Stepwise mutation of a minibinder against a MOSC domain-containing protein

The target was a MOSC domain-containing protein from Verrucomicrobiota.

Target sequence: MPRAVIHGIYTSPGHNYFGHHDQTPDEHEIVEHEAVELIAGKGIPGDRFFEWKDDYKGQLTLIDRGVIDDIRQHAENPDLPASAFRRNVVVSGIDLNHLVGRVFRLGDALLEGTQKCAPCYWMDQACGKAGTEKLMHNRGGLRCRILESGTIRTGEAGFSS

Starting minibinder: GISEEEMKKLSDAELKKRFGIDQDIAKVRVSPFDDGFYVIVRYYGNNEDDIRTKVKFFPKVNQ

Predicted starting complex, target first:
Amino acid sequence: MPRAVIHGIYTSPGHNYFGHHDQTPDEHEIVEHEAVELIAGKGIPGDRFFEWKDDYKGQLTLIDRGVIDDIRQHAENPDLPASAFRRNVVVSGIDLNHLVGRVFRLGDALLEGTQKCAPCYWMDQACGKAGTEKLMHNRGGLRCRILESGTIRTGEAGFSS
Amino acid sequence: GISEEEMKKLSDAELKKRFGIDQDIAKVRVSPFDDGFYVIVRYYGNNEDDIRTKVKFFPKVNQ
Repeated sequence: MPRAVIHGIYTSPGHNYFGHHDQTPDEHEIVEHEAVELIAGKGIPGDRFFEWKDDYKGQLTLIDRGVIDDIRQHAENPDLPASAFRRNVVVSGIDLNHLVGRVFRLGDALLEGTQKCAPCYWMDQACGKAGTEKLMHNRGGLRCRILESGTIRTGEAGFSS
Repeated sequence: GISEEEMKKLSDAELKKRFGIDQDIAKVRVSPFDDGFYVIVRYYGNNEDDIRTKVKFFPKVNQ
């Protein structure tokens, strides 16, 4: 029986482009967490989208580990950091696309899947390999609203829907 | 108790009564969940850009 697992939790205080363009990538670093509090209606404290606007569809983003693994393999880049995908939470054991329009529980939080995330347009450059962005077609992740506050942490996670 | 199908048929007036909402409803979502279903009611606050949310869980009826 597959189980839900949270593999990584990431936030960034700014909107800087995470990649290899001529941006200033050190202006807003990616912060990795063992656990975070998800705040209903708001997001993750310290993240760039925290309190972004009322009813914002992207208070939290999830991405399936499988697409990250596939891109690492395709690009022959096993060290590509998961944070390059600029999603908050890397998960496995959940069919994220099925959750668009659905309410689900992850860890102690109640979430609403709002829409699919677009593929990362920067991924070919980030990997140094053409064709990697298209591997994210229909696998870009899930944008969520937080309906009830709760803690999530890396490791095995409660999941129900 | 109320079933999911009965909930989906409620008027805005009845939904407002159940959720304690005096304002106009913007959108309602009913989502199955394990032992019942959640209802998410989005309603207008002070203006059309002020969207507020109430969420309630309703257990299965007829055991």

All structures and effects on binding described here were predicted by computation, and none was measured in a lab.

The first step, Q to K at position 23, left predicted binding about the same. Neither side chain made lasting contact with the target from this binder loop, so the added charge probably had nothing to act on. The starting design remained the template, meaning the best design so far and the basis for the next step.

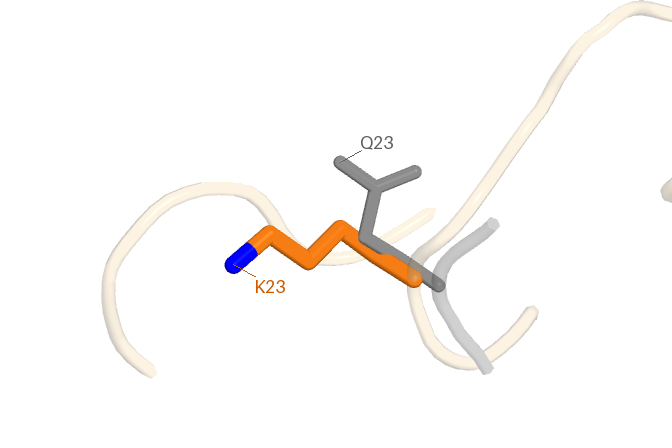
Q to K at position 23, with the old side chain gray and the new one orange; target residues, blue in the close-ups, are too distant to appear here. Each close-up shows one of several predicted models, with close polar atoms joined by dashes; the discussion ignores those that don't recur across predictions.

Step 2 combined F to Q at position 33 with R to D at position 42, and was predicted to impair binding severely. In the template, the binder's loop residue F33 lay against target V103, F104, R105, L110, S160 and S161, while R42, on the binder's second strand, formed salt bridges with target D55 and E112. The variant could not be placed reliably on the target. Losing the aromatic ring and putting an acid among acids could each have contributed.

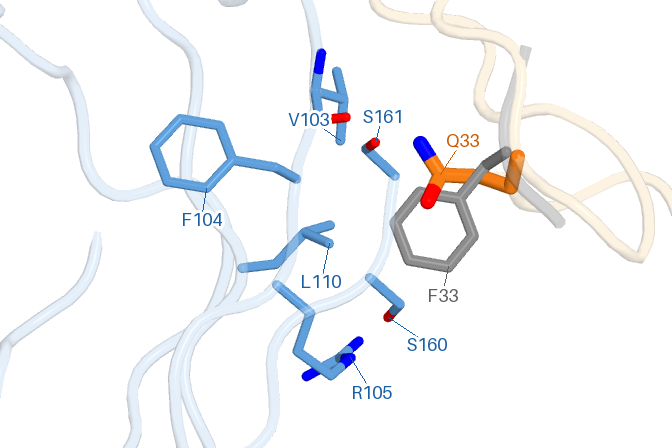
F to Q at position 33, overlaid on the template's pose, with target V103, F104, R105 and L110.

I to F at position 51, on the third strand, gave a poorer predicted binder in step 3. The isoleucine had rested against target D55, whereas the phenylalanine lay against target D54 and made a backbone hydrogen bond to it. Meanwhile, binder R42 lost its salt bridge to target E112 and its packing with R145, and binder R29 came away from target G101. The larger ring may have shifted the surrounding interface.

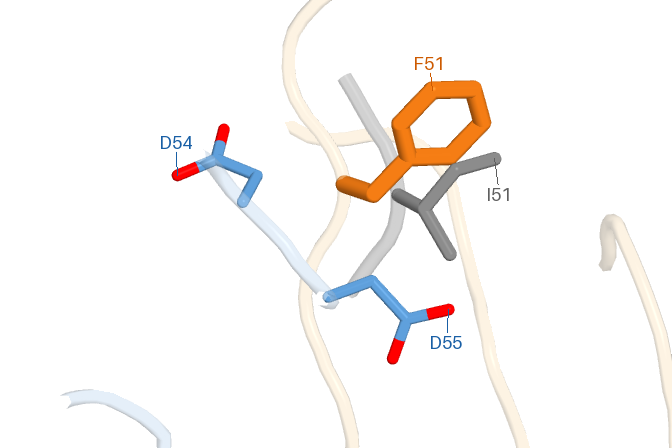
I to F at position 51, beside target D54 and D55.

In step 4, S to I at position 31 together with R to Y at position 42 was computed to be highly unfavorable. S31, on the binder's first strand, had hydrogen-bonded to the backbone of target V103. An isoleucine side chain cannot form that bond, and tyrosine lacks the charge for the arginine's salt bridges. No dependable binding mode emerged, so these explanations rested on the old contacts alone.

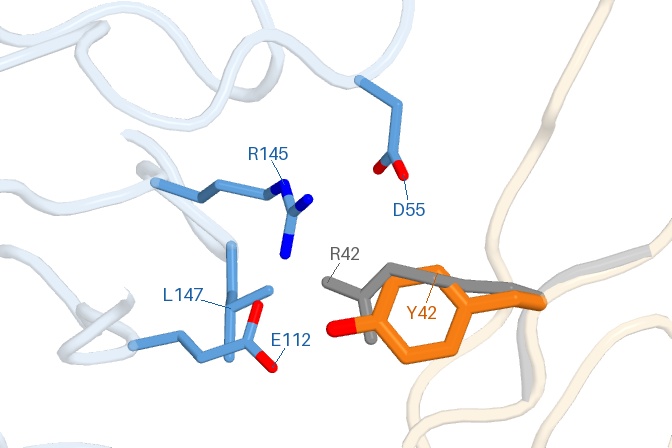
R to Y at position 42, overlaid on the template's pose, with target D55, E112, R145 and L147.

Step 5 paired R to Q at position 29 with F to T at position 33, and the variant was predicted to bind far more weakly. Binder R29, on the first strand, had touched target G101 and formed a salt bridge with E112. Glutamine removed that charge, and threonine offered much less surface than phenylalanine. The variant's placement was uncertain, and the two effects could not be separated.

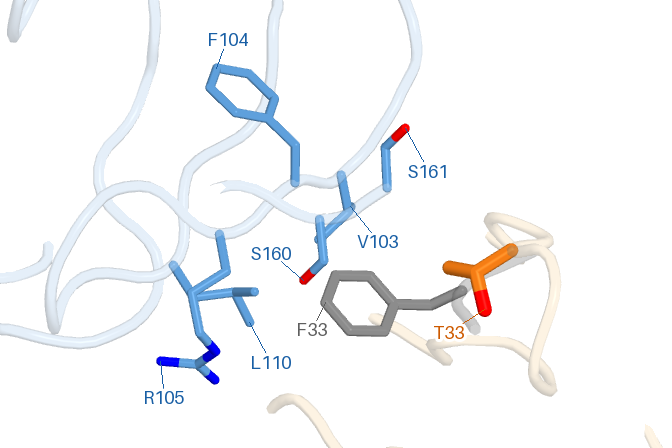
F to T at position 33, with target V103, F104, R105 and L110.

E to D at position 6 plus S to I at position 31 made a much poorer predicted binder in step 6. Position 6, in the first helix, had no stable target contact with either acid. Binder I31 still touched target V103 but lacked the hydrogen bond to its backbone. Binder F33 also lost contact with target R105, and binder I40 with target V103. Replacing the serine was the likelier cause, although it was never tested alone.

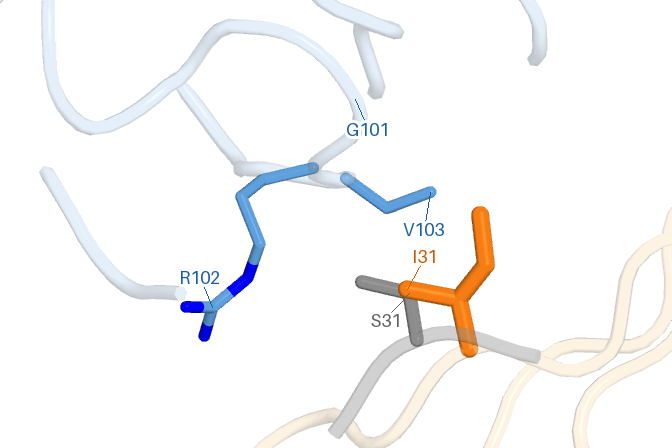
S to I at position 31, with target G101, R102 and V103.

Step 7, F to V at position 33 by itself, was predicted to impair binding greatly. The broad contact of the phenylalanine gave way to a complex with no well-defined arrangement. Since valine is also nonpolar, hydrophobicity alone was apparently insufficient, and the reach and flat face of the ring probably mattered.

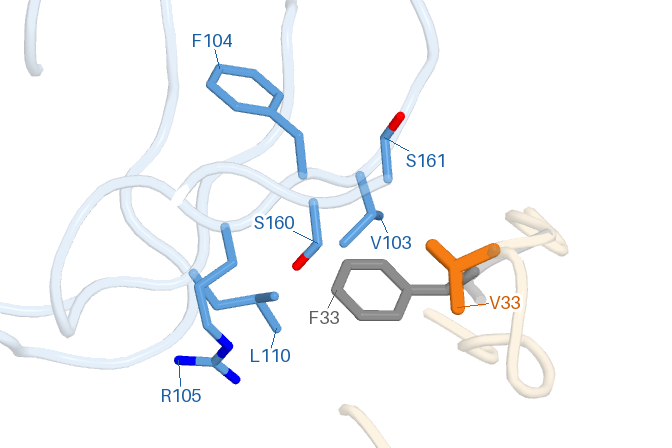
F to V at position 33, overlaid on the template's pose, with target V103, F104, R105 and L110.

Predicted binding was essentially unchanged by R to K at position 29 in step 8. Lysine preserved the salt bridge with target E112 but not the arginine's packing against G101 and E112. That packing seemed dispensable, at least while the charge pair remained. The template kept its arginine.

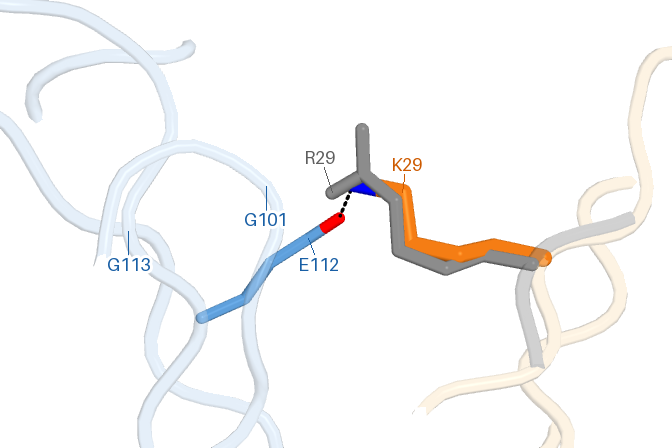
R to K at position 29, with target G101, E112 and G113.

Step 9, R to W at position 29, was computed to be unfavorable. Tryptophan made no salt bridge with target E112 and only grazed G101, while binder I40 lost contact with target L147. The bulky, rigid ring probably fitted too poorly to replace what the arginine had provided.

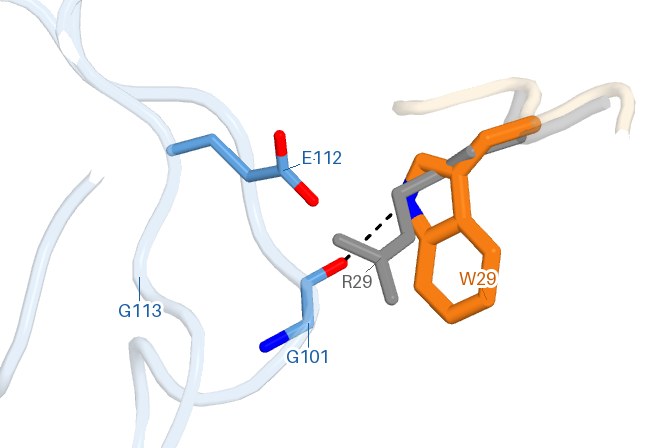
R to W at position 29, with target G101, E112 and G113.

Step 10 introduced D to E at position 34 and D to K at position 49, both in loops, and was predicted to improve binding. Binder E34 kept the aspartate's backbone-to-backbone hydrogen bond with target S161 and added packing and a hydrogen bond with S160, plausibly through its longer reach. Position 49 only brushed target D54 before and after, though a positive charge might suit that acidic neighbor better. Neither mutation was tested alone, and both entered the template.

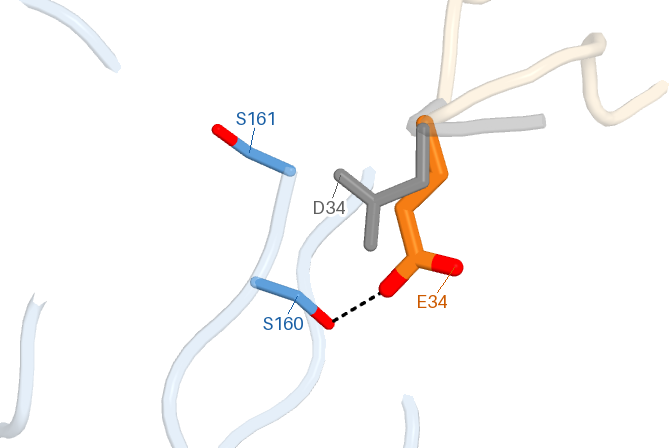
D to E at position 34, with target S160 and S161.

With Y to F at position 38, on the second strand, the step 11 variant was predicted to bind more weakly than this new template. The ring still lay against target V103 and L110, but the hydrogen bond to target R105 disappeared along with the hydroxyl. Binder R42 also stopped packing against target D55. The hydroxyl therefore seemed useful in this template.

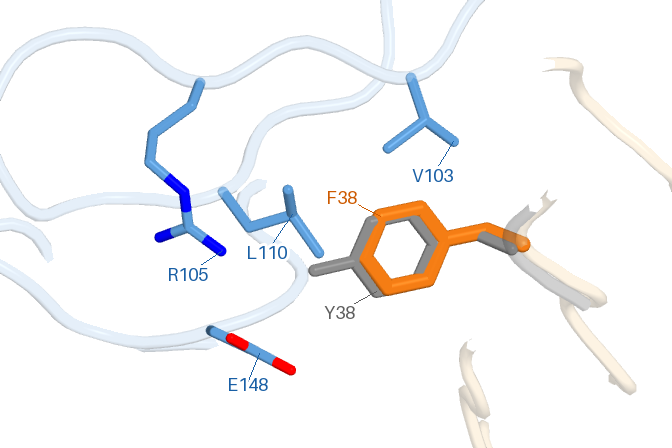
Y to F at position 38, with target V103, R105, L110 and E148.

F to N at position 33 and D to R at position 50 were together computed to be strongly unfavorable in step 12. Of the phenylalanine's target partners, asparagine retained only S161. Binder E34 lost its hold on target S160, and binder R29 its packing with target E112. At loop position 50, arginine removed a like-charge pairing with target D54 but hardly touched it. That relief, even with new contacts from binder I51 to target D54 and binder V55 to target L110, apparently could not offset the losses.

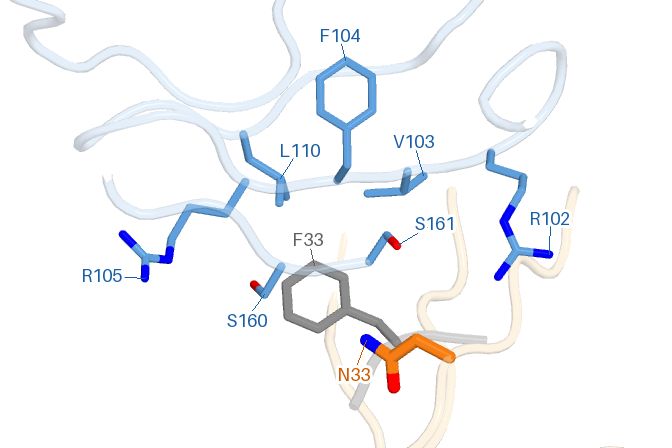
F to N at position 33, with target V103, F104, R105, S160 and S161.

Step 13, I to W at position 40 with R to Q at position 42, produced a far poorer predicted binder. I40, on the binder's second strand, had sat against target V103 and L147. Tryptophan may have crowded that spot, while neutral glutamine could not replace the salt bridges to target D55 and E112. The modelled complex was too uncertain to confirm either idea.

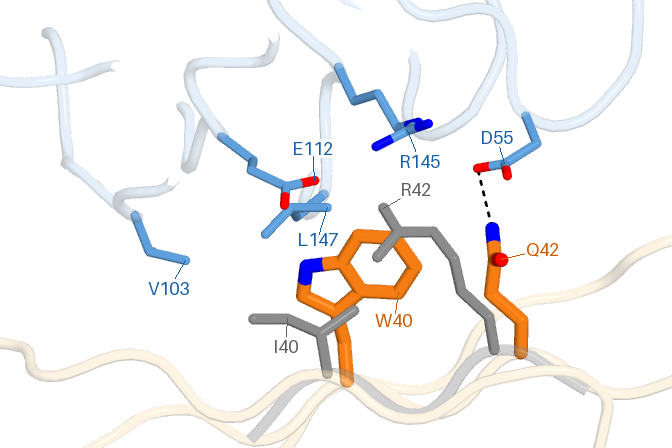
I to W at position 40 and R to Q at position 42, with target D55, V103, E112, R145 and L147.

In step 14, E to G at position 34 plus Y to F at position 38 was predicted to impair binding. Glycine lost the hydrogen bonds to target S160 and S161 and may have loosened the loop. Binder F38 again lacked the bond to target R105, and binder F33 slipped off target L110. Since the mutation at 38 had been unfavorable alone, the glycine's share was unclear.

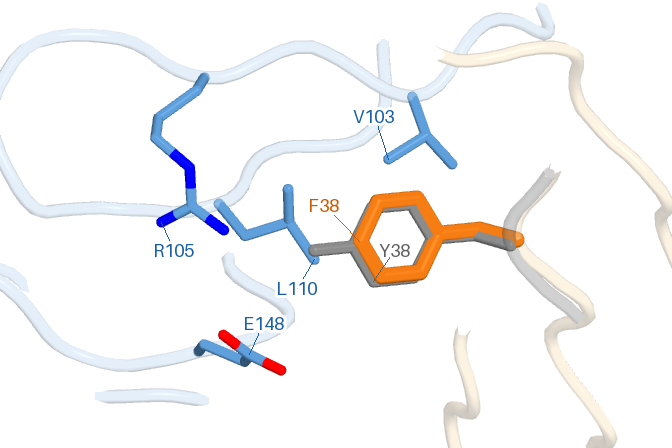
Y to F at position 38, with target V103, R105, L110 and E148.

The step 15 variant, I to V at position 40, was predicted to bind more tightly. Valine kept the contact with target L147 and gave up the one with V103. Binder P32 gained a backbone hydrogen bond to target R102, although binder F33 lost contact with target L110. The smaller side chain may have let the first strand settle closer to the target. V40 was carried into the template.

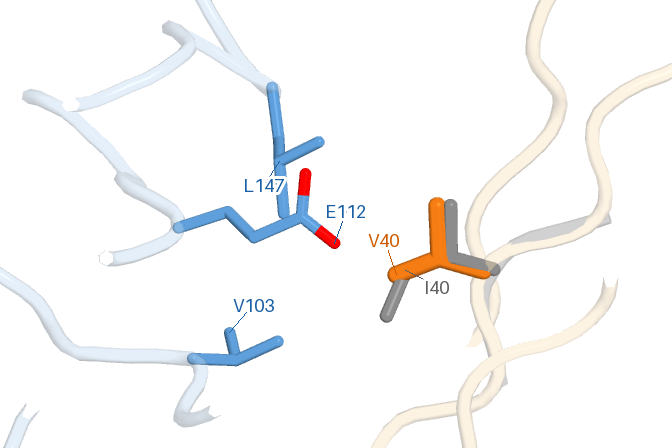
I to V at position 40, with target V103, E112 and L147.

Step 16 combined F to L at position 33 with Y to V at position 38, and was computed to be very unfavorable. Binder V38 still reached target V103 and L110, but binder L33 touched only target S161. The bond from binder P32 to target R102 vanished, and a new salt bridge between binder D35 and target R105 did not compensate. The contacts pointed mainly to position 33, though both aromatic rings had been removed together.

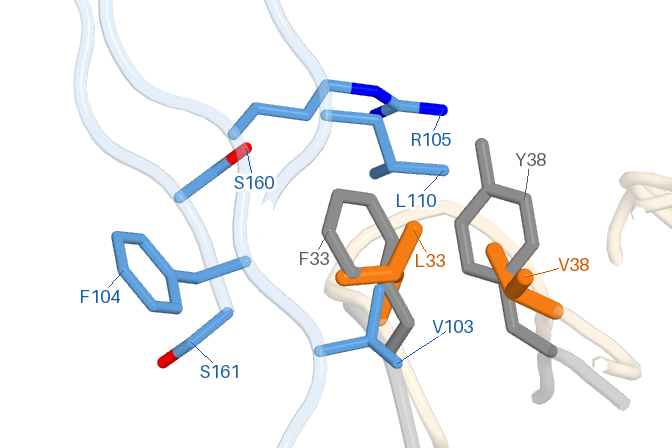
F to L at position 33 and Y to V at position 38, with target V103, R105, L110 and S161.

A to K at position 26 and R to L at position 29, both on the first strand, were predicted to improve binding in step 17. Where alanine had made no persistent contact, binder K26 formed a salt bridge with target D55. Binder L29 still lay against target G101 and E112. It gave up the arginine's salt bridge to E112 and hydrogen bond to the G101 backbone, but also removed a positive charge close to target R145. Binder F33 regained contact with target L110. Better placement of charge may explain the gain, though neither mutation could be credited alone. Both were kept.

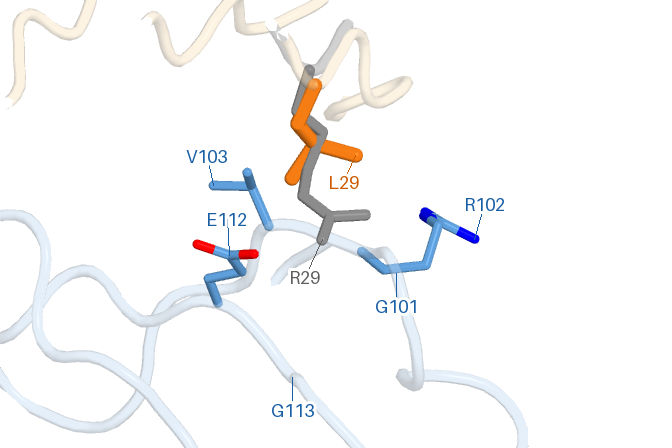
R to L at position 29, with target G101, R102, V103 and E112.

The step 17 design was the best overall and was predicted to bind far more tightly than the start. It carried A to K at position 26, R to L at position 29, D to E at position 34, I to V at position 40 and D to K at position 49.

Final minibinder: GISEEEMKKLSDAELKKRFGIDQDIKKVLVSPFEDGFYVVVRYYGNNEKDIRTKVKFFPKVNQ

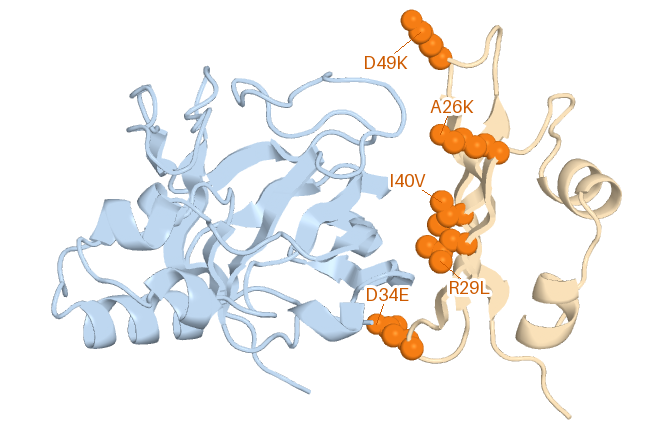
The whole final complex, with the target pale blue, the binder pale orange and the side chains that differ from the start as orange spheres.

Against this target, the predictions favored a binder that covered the strand surface around target V103, L110 and L147. On the binder, that meant phenylalanine at 33, tyrosine rather than phenylalanine at 38, and a compact valine at 40. Hydrogen bonds bordered this patch, running from the binder's small, polar S31 to target V103, from its P32 backbone to target R102, and from its E34 to target S160 and S161. The favored charges were binder K26 facing target D55 and binder R42 facing target D55 and E112. Position 29 accepted arginine or lysine, or leucine when accompanied by K26.

The predictions disfavored large aromatic rings at binder positions 29 and 51. Every variant that replaced binder S31, F33 or R42 was computed to be much worse, so all three looked worth preserving, although only for F33 was this shown by a single mutation.